The site on steroid delta-isomerase from Actinomycetes poses a problem of mixed chemistry. Methionines, phenylalanines and isoleucines lie among arginines and small polar groups, so a binder has to cover greasy surface without stranding its polar neighbours. The binder here is a helical miniprotein of 88 residues.

Target sequence: MPSRDEICSVIESYVKHLSNHEVDQLVSLFAADAVQHEPLGMNTYRGIEEIREFDTECAKVEFSVTRYSPITVFGRYAATQLRIQREGMREFLATDLFEFDDECRIVSLSVVIDIEAHADQAGSR

Starting binder: SEEEDEREERRLKREVRRYLRKLKRRLKSKKMRKVLPLLPFPAILQMGVPPDDPDEETEEVRRLLEEIMRLKIELNAVEERRYRRRAQ

Predicted structure:
């Protein structure tokens, strides 16, 4: 069972590596058979090879990520909000839900974003 | 049923490909090439379309992206249903 401190450390590493486009270090946080729903309901990446492909494509785009809320932890689960910023577009929030294994590797990551609110604001006609 | 889901998955994949080709044609203009690197990154990249009072070309790109998003949501639902059946 991973500790709260281990979970928070991995999440801080995830945010750092995602924001710095450090694909190898980012992928190393995941279990080999991890699943990432990015966003939940639209794309599903199964296993580190598909996750690496997604992260590699993300690294081609300039953006930064910071943690926007406290990290909440219960057992092997954790959640936090992230703030995504990119020059030339409105920033948005994502809510990330993590599940960890006994070695504190990410086995499941689900990301929720609010595209509807942004789309309404952008095309408010 | 599994047969219906398999057919629906194939249909939705064809539709996504068709709309992506339409989008690529529209992105040949200099103004629209800024969004091309964004497409592999749909959750974040949907916000890369300029929000200004857009001309007709920019509105058409936005409509295509919205259609692609809708189709990918339907496709993901089918793919997840099929995955869950195999995992049983």

Nothing here rests on binding measurements; every structure and outcome is predicted. Each mutant is made by swaps in the parent sequence, meaning the best binder so far, and is judged against it.

Q: In the binder, Pro42 of helix 3 rests on target Met42, and Tyr83 of helix 4 lies against target Arg46. Are Pro42Val and Tyr83Asp together likely to reinforce the interaction?

A: No, it is predicted to be severely undermined, and the parent sequence stays. The mutant cannot be placed reliably on the target. Losing either proline's rigidity or the aromatic face against the arginine could be responsible, but the pair does not separate the two.

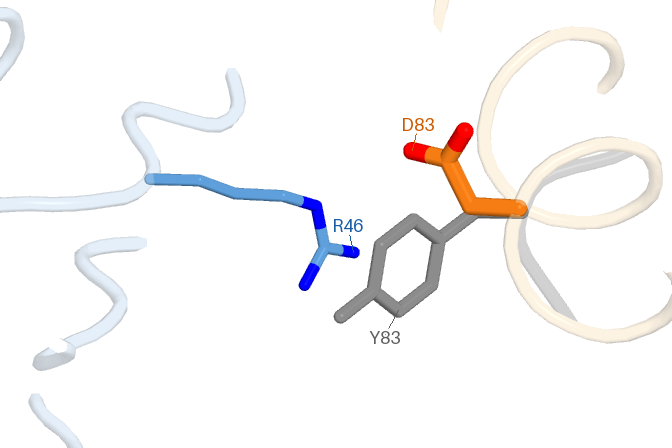
Tyr83Asp beside target Arg46, overlaid on the parent's pose, with the old side chain gray, the new one orange and target residues blue. Each close-up shows one of several predicted models, with close polar atoms joined by dashes; the text follows the consensus of the predictions, so the two can differ.

Q: Binder Ile44 in helix 3 touches target Phe92. Binder Glu80 in helix 4 contacts and hydrogen-bonds to target Thr44, and forms a salt bridge with target Arg46. What is the verdict on Ile44Leu with Glu80Arg: tighter, looser or the same binding?

A: Far looser, by prediction, so neither swap is kept. No dependable binding mode emerges. A positive charge facing the target's arginine is a plausible cause, although the leucine may share the blame.

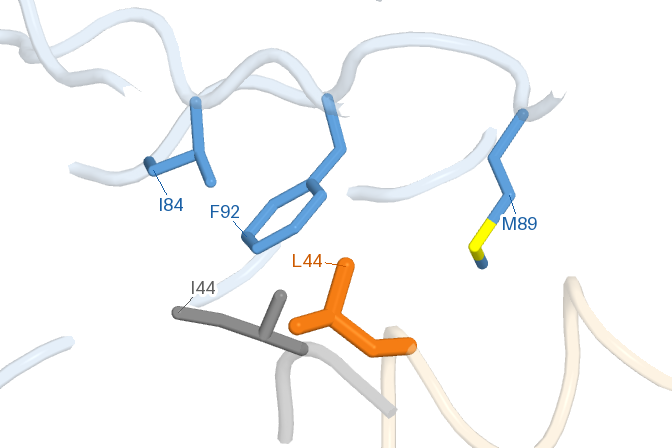
Ile44Leu with target Ile84, Met89 and Phe92.

Q: Binder Met47 in helix 3 lies against target Met89, Phe92 and His118. If Met47Leu goes in, is the complex more or less stable?

A: About equally stable in the model, and methionine stays. The binder shifts, and the leucine finds no lasting partner. The methionine's contacts seem dispensable in this parent, or the shift may make up for them.

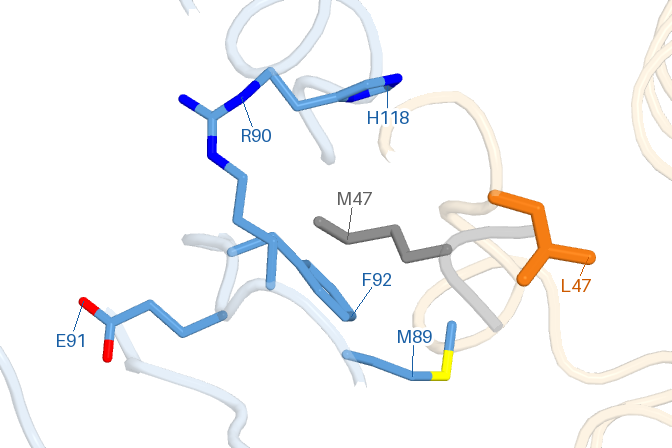
Met47Leu with target Met89, Arg90, Glu91, Phe92 and His118.

Q: On binder helix 4, Lys72 leans on target Met42 and hydrogen-bonds to target Asn43, while Glu80 engages target Thr44 and Arg46. Following Lys72Ile and Glu80His, how does the mutant compare with the parent sequence?

A: It is predicted to bind far worse and is set aside. Its position on the target is uncertain. Isoleucine's side chain cannot hydrogen-bond, and a mostly neutral histidine is a poor substitute for a carboxylate, so lost polar pairing at either position may explain the drop.

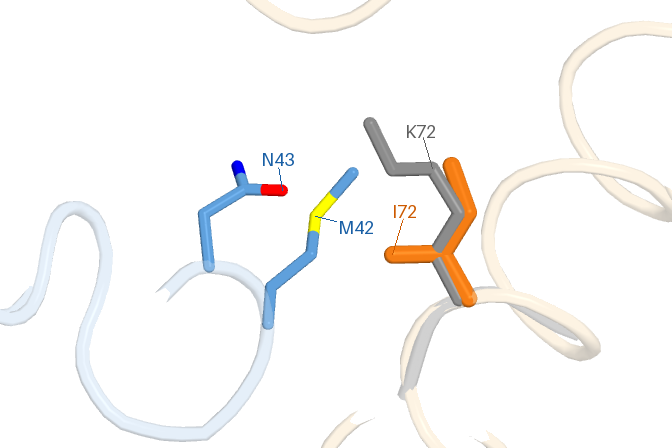
Lys72Ile with target Met42 and Asn43, overlaid on the parent's pose.

Q: Binder Leu38 in helix 2 grazes target Val61 and Arg86, and binder Ile73 in helix 4 sits on target Met42. Is the interaction likely to be reinforced by Leu38Trp with Ile73Phe?

A: No, it is expected to remain much as it is, and the parent sequence is retained. The binder resettles, with the tryptophan on target Glu57 and the phenylalanine on target Gly41. The larger rings appear to exchange one set of contacts for another of similar worth.

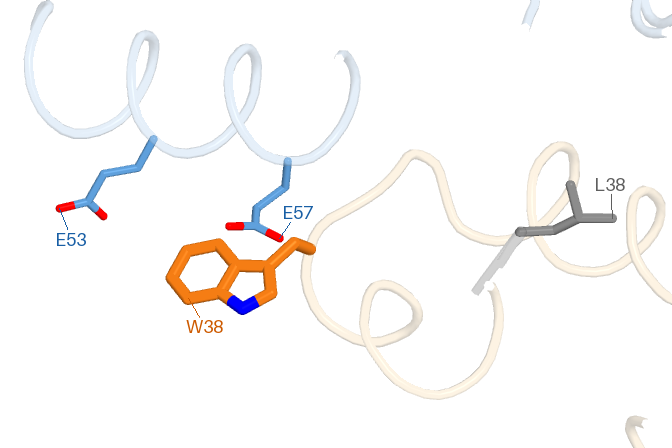
Leu38Trp with target Glu53 and Glu57, the parent overlaid on the mutant's pose.

Q: Binder Asn76 in helix 4 fits against target Gly41 and Met42 and hydrogen-bonds to target Thr44. Does Asn76Tyr give tighter, looser or the same binding?

A: Looser, as computed, so asparagine stays. Tyrosine keeps those partners and adds target Asn43, but the binder moves. Its Ile73 leaves target Met42, and its Glu80 no longer lies snugly on target Thr44. The ring is probably too bulky to let helix 4 sit as before.

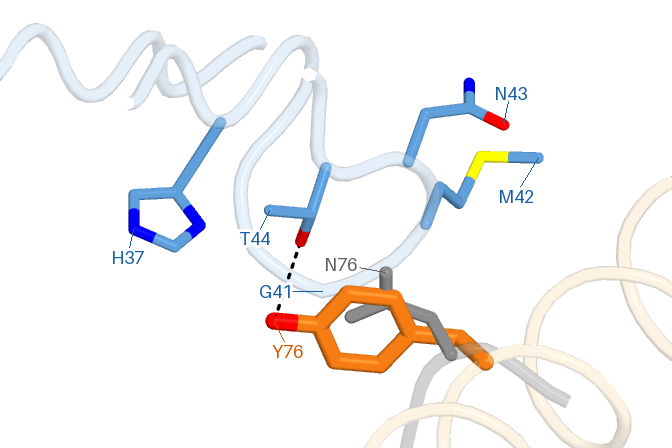
Asn76Tyr with target His37, Gly41, Met42, Asn43 and Thr44.

Q: Binder Gly48 in helix 3 has no consistent contact with the target. With Gly48Met, would the complex be more or less stable?

A: More stable, by prediction, and this mutant becomes the parent sequence. The methionine lies against target Met89. As the binder adjusts, its Phe41 reaches target Glu57, its Met47 reaches target Ile115, and its Asn76 hydrogen-bonds to the backbone of target Gly41. A flexible nonpolar chain likely covers surface that glycine leaves bare, and it may also steady the helix.

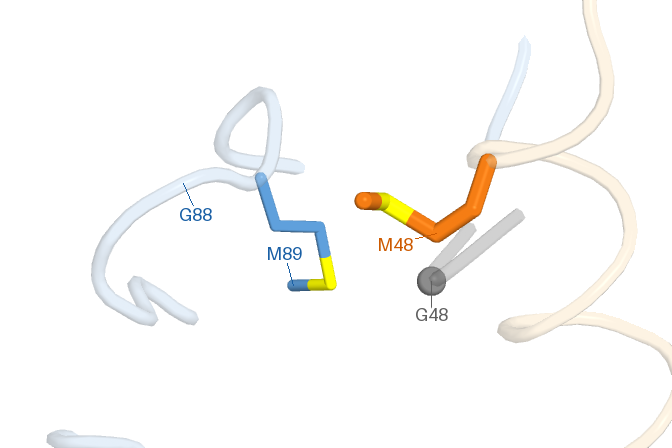
Gly48Met with target Gly88 and Met89.

Q: Binder Pro37 in helix 2 only brushes target Val61 and Arg86. After Pro37Trp, how does binding compare with that of the parent sequence?

A: The mutant is modelled to bind worse, and proline remains. Tryptophan merely skims target Glu57. The binder shifts, and its Ile44, Met47 and Met48 come away from target Phe92, Ile115 and Met89, respectively. The large ring seems to unseat helix 3 while offering little in return.

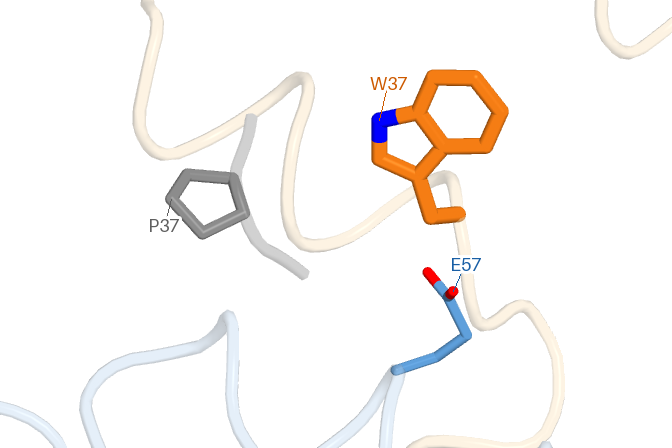
Pro37Trp with target Glu57, the parent overlaid on the mutant's pose.

Q: Binder Gln46 in helix 3 makes only glancing contact with target Ile115. Is Gln46Tyr likely to reinforce the interaction?

A: Yes, reinforcement is predicted, and the swap joins Gly48Met in the parent sequence. Tyrosine spreads across Ile115, His118 and Ala119 of a target helix, and its backbone hydrogen-bonds to that histidine. The backbone of binder Val49 does likewise, and binder Ala43 meets target Pro39 and Met42. A broad ring probably covers this helical face better than a polar amide can.

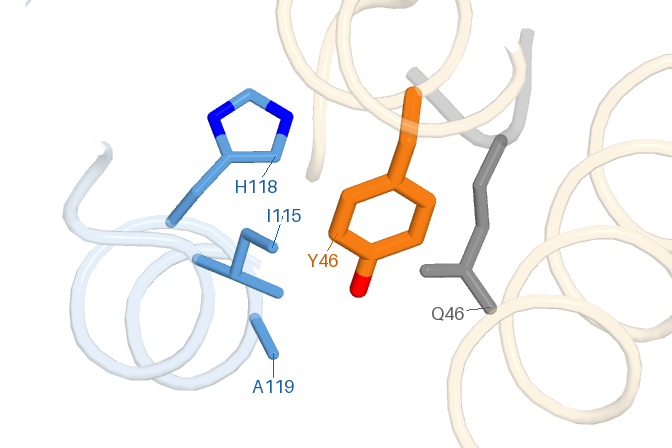
Gln46Tyr with target Ile115, His118 and Ala119.

Q: In the binder loop after helix 3, Pro51 nestles among target Arg90, His118, Gln121 and Ala122, and binder Asp52 forms a salt bridge with target Arg125. Do Pro51Ile and Asp52Gln make binding tighter, looser or the same?

A: Looser in the model, so both are dropped. Isoleucine scarcely reaches target Arg90, and glutamine has no stable partner. Binder Tyr46 also loses its hold on target His118, and binder Ala43 leaves target Pro39. The loop may need proline's stiffness, the negative charge, or both.

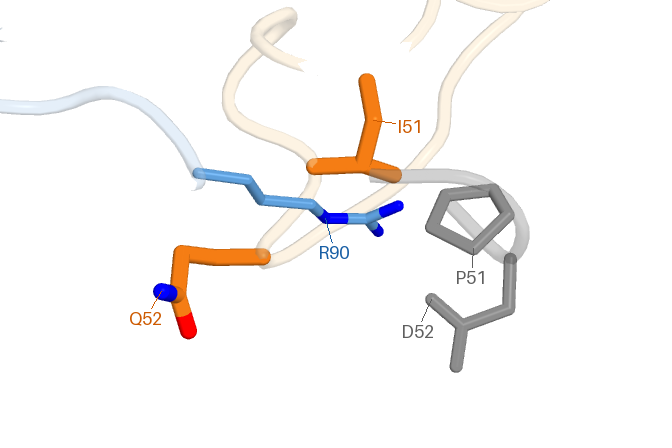
Pro51Ile and Asp52Gln with target Arg90, the parent overlaid on the mutant's pose.

Q: Binder Tyr46 covers target Ile115, His118 and Ala119. If Tyr46Ile goes in, is the complex more or less stable?

A: Less stable, as computed, and tyrosine is kept. Isoleucine touches only target Ile115. Binder Val49 loses its hydrogen bond to target His118, and binder Pro51 parts from target His118 and Gln121. Since glutamine and isoleucine both fall short, the ring's reach and flat shape seem to matter more than greasiness alone.

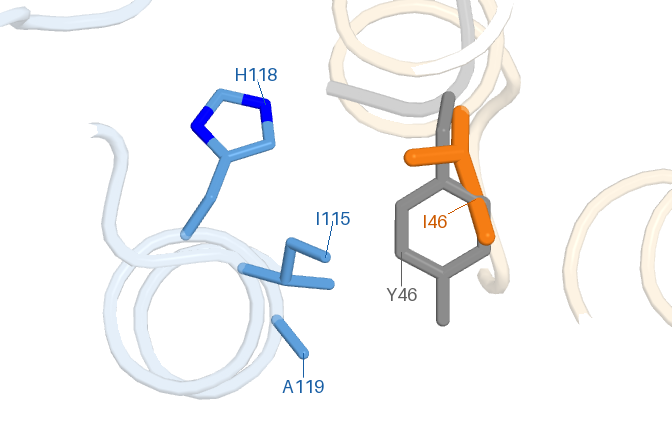
Tyr46Ile with target Ile115, His118 and Ala119.

Q: Binder Pro50, in the loop after helix 3, lightly touches target Arg90. Following Pro50Asp, how does the mutant compare with the parent sequence?

A: It is expected to bind comparably and is not carried forward. Aspartate is just as marginal a neighbour of the arginine, and no salt bridge appears. An opposite charge presumably adds little unless it is held where it can pair.

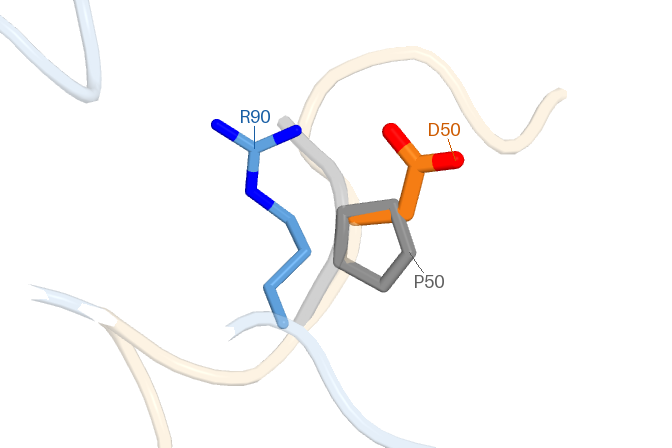
Pro50Asp with target Arg90.

Q: Binder Glu8 in helix 1 makes no regular contact with the target. Is the interaction likely to be reinforced by Glu8Arg?

A: No, the prediction leaves it about as it is, and glutamate stays. Arginine finds no partner either, which suggests that this position is too remote for its charge to matter.

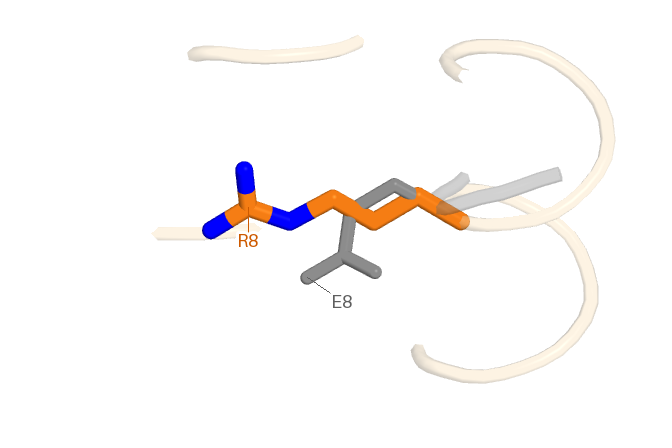
Glu8Arg, with no target residue near enough to be drawn.

Q: Binder Val35 in helix 2 rests on target Met89, and binder Ile44 in helix 3 on target Phe92. What is the verdict on Val35Tyr with Ile44Ala: tighter, looser or the same?

A: Tighter, by prediction, and both swaps enter the parent sequence. Each new residue keeps its predecessor's partner. Binder Lys34 now meets target Met89 and binder Leu38 settles on target Arg86, while binder Met48 and Lys72 give up contact with target Ile84 and Met42, respectively. Adding bulk at one position and trimming it at the other may seat helix 2 more closely, but neither swap can be credited alone.

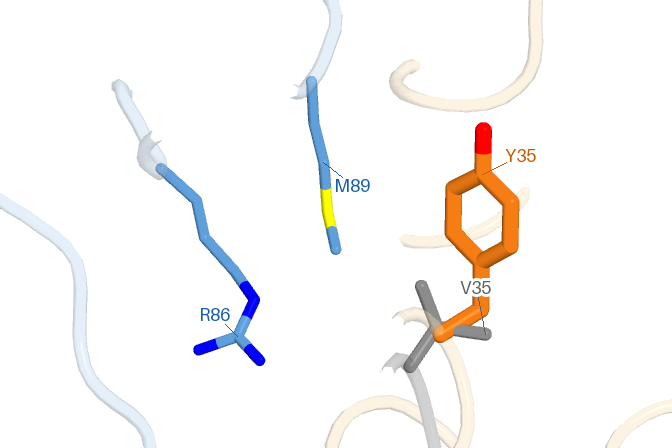
Val35Tyr with target Arg86 and Met89.

Q: Binder Lys34 in helix 2 touches target Met89, and its backbone hydrogen-bonds to target Arg86. Binder Met48 lies among target Arg86, Met89 and Phe92 and shares a main-chain hydrogen bond with target Arg90. Would Lys34Val with Met48Trp make the complex more or less stable?

A: Far less stable in the model, so the parent sequence stands. Valine hardly reaches target Arg86, and tryptophan only grazes target Met89. In the shifted complex, binder Pro40 and Val49 pick up target Glu57 and Arg90, respectively, but binder Leu38 loses target Arg86 and binder Phe41 loses target Glu57 and Val61. A rigid indole may not fit where methionine bends, and valine is both shorter than lysine and less suited to a helix; either could contribute.

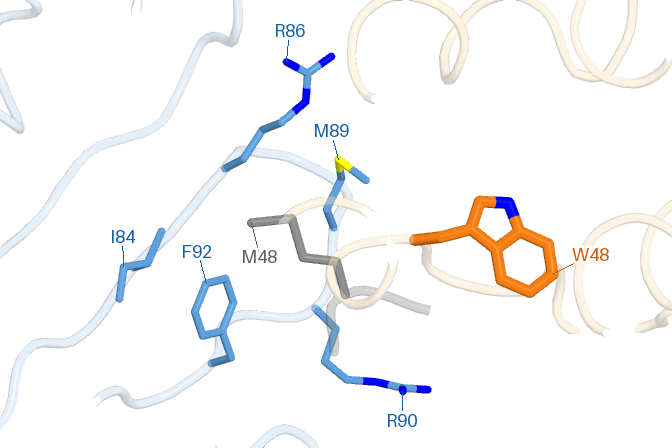
Met48Trp with target Ile84, Arg86, Met89, Arg90 and Phe92.

Q: Binder Ile73 in helix 4 lies on target Met42. After Ile73Asn, how does binding compare with that of the parent sequence?

A: Predicted binding is comparable, and isoleucine is retained. Asparagine hydrogen-bonds to the backbone of target Gly41, and binder Lys72 regains target Met42. However, binder Lys34, Met48 and Asn76 lose their hydrogen bonds to target Arg86, Arg90 and Gly41, respectively. The gains and losses appear to cancel.

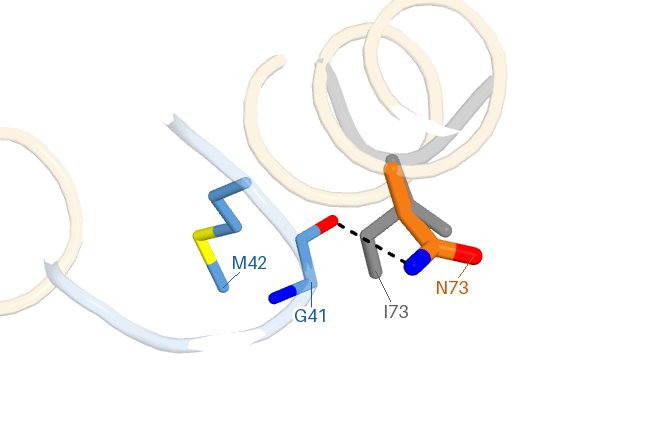
Ile73Asn with target Gly41 and Met42.

The best design overall carries Val35Tyr, Ile44Ala, Gln46Tyr and Gly48Met. It is predicted to bind far better than the starting binder, and its interface is modelled with confidence.

Final binder: SEEEDEREERRLKREVRRYLRKLKRRLKSKKMRKYLPLLPFPAALYMMVPPDDPDEETEEVRRLLEEIMRLKIELNAVEERRYRRRAQ

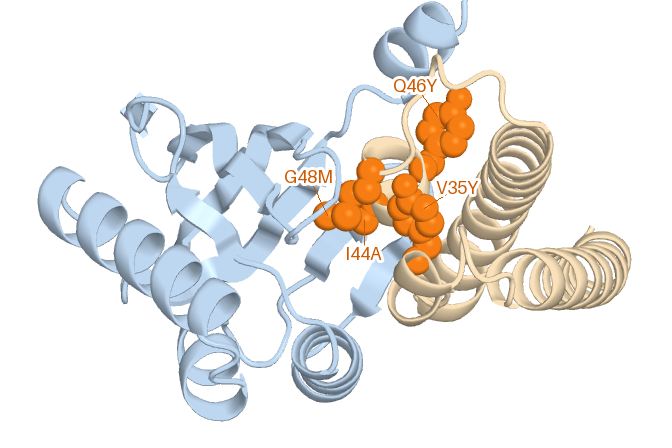
The whole final complex, with the target pale blue, the binder pale orange and the side chains that differ from the start as orange spheres.

The predictions favor a binder whose helix 3 covers the target's nonpolar surface with well-fitted side chains. That means an aromatic ring at binder position 46 across target Ile115, His118 and Ala119, and a flexible methionine at binder position 48 beside target Met89 and Phe92. Binder Tyr35 and a small Ala44 are favored as a pair. In the flanking binder loops, Pro51 and Asp52 are best kept together, while Phe41, never varied, covers target Phe54, Glu57, Cys58 and Val61.

Along binder helix 4, the predictions favor a compact Asn76 beside target Gly41 and Thr44. They also support keeping the binder's acidic Glu80 and aromatic Tyr83 at target Arg46, and its Lys72 at target Asn43, though that evidence comes only from paired swaps. Binder positions 8, 38, 47, 50 and 73 tolerate the swaps tried without a clear gain. The changes to avoid in the binder are large rings at 37 and 76, loss of the ring at 46 and, less certainly, tryptophan at 48 or removal of the negative charge at 80.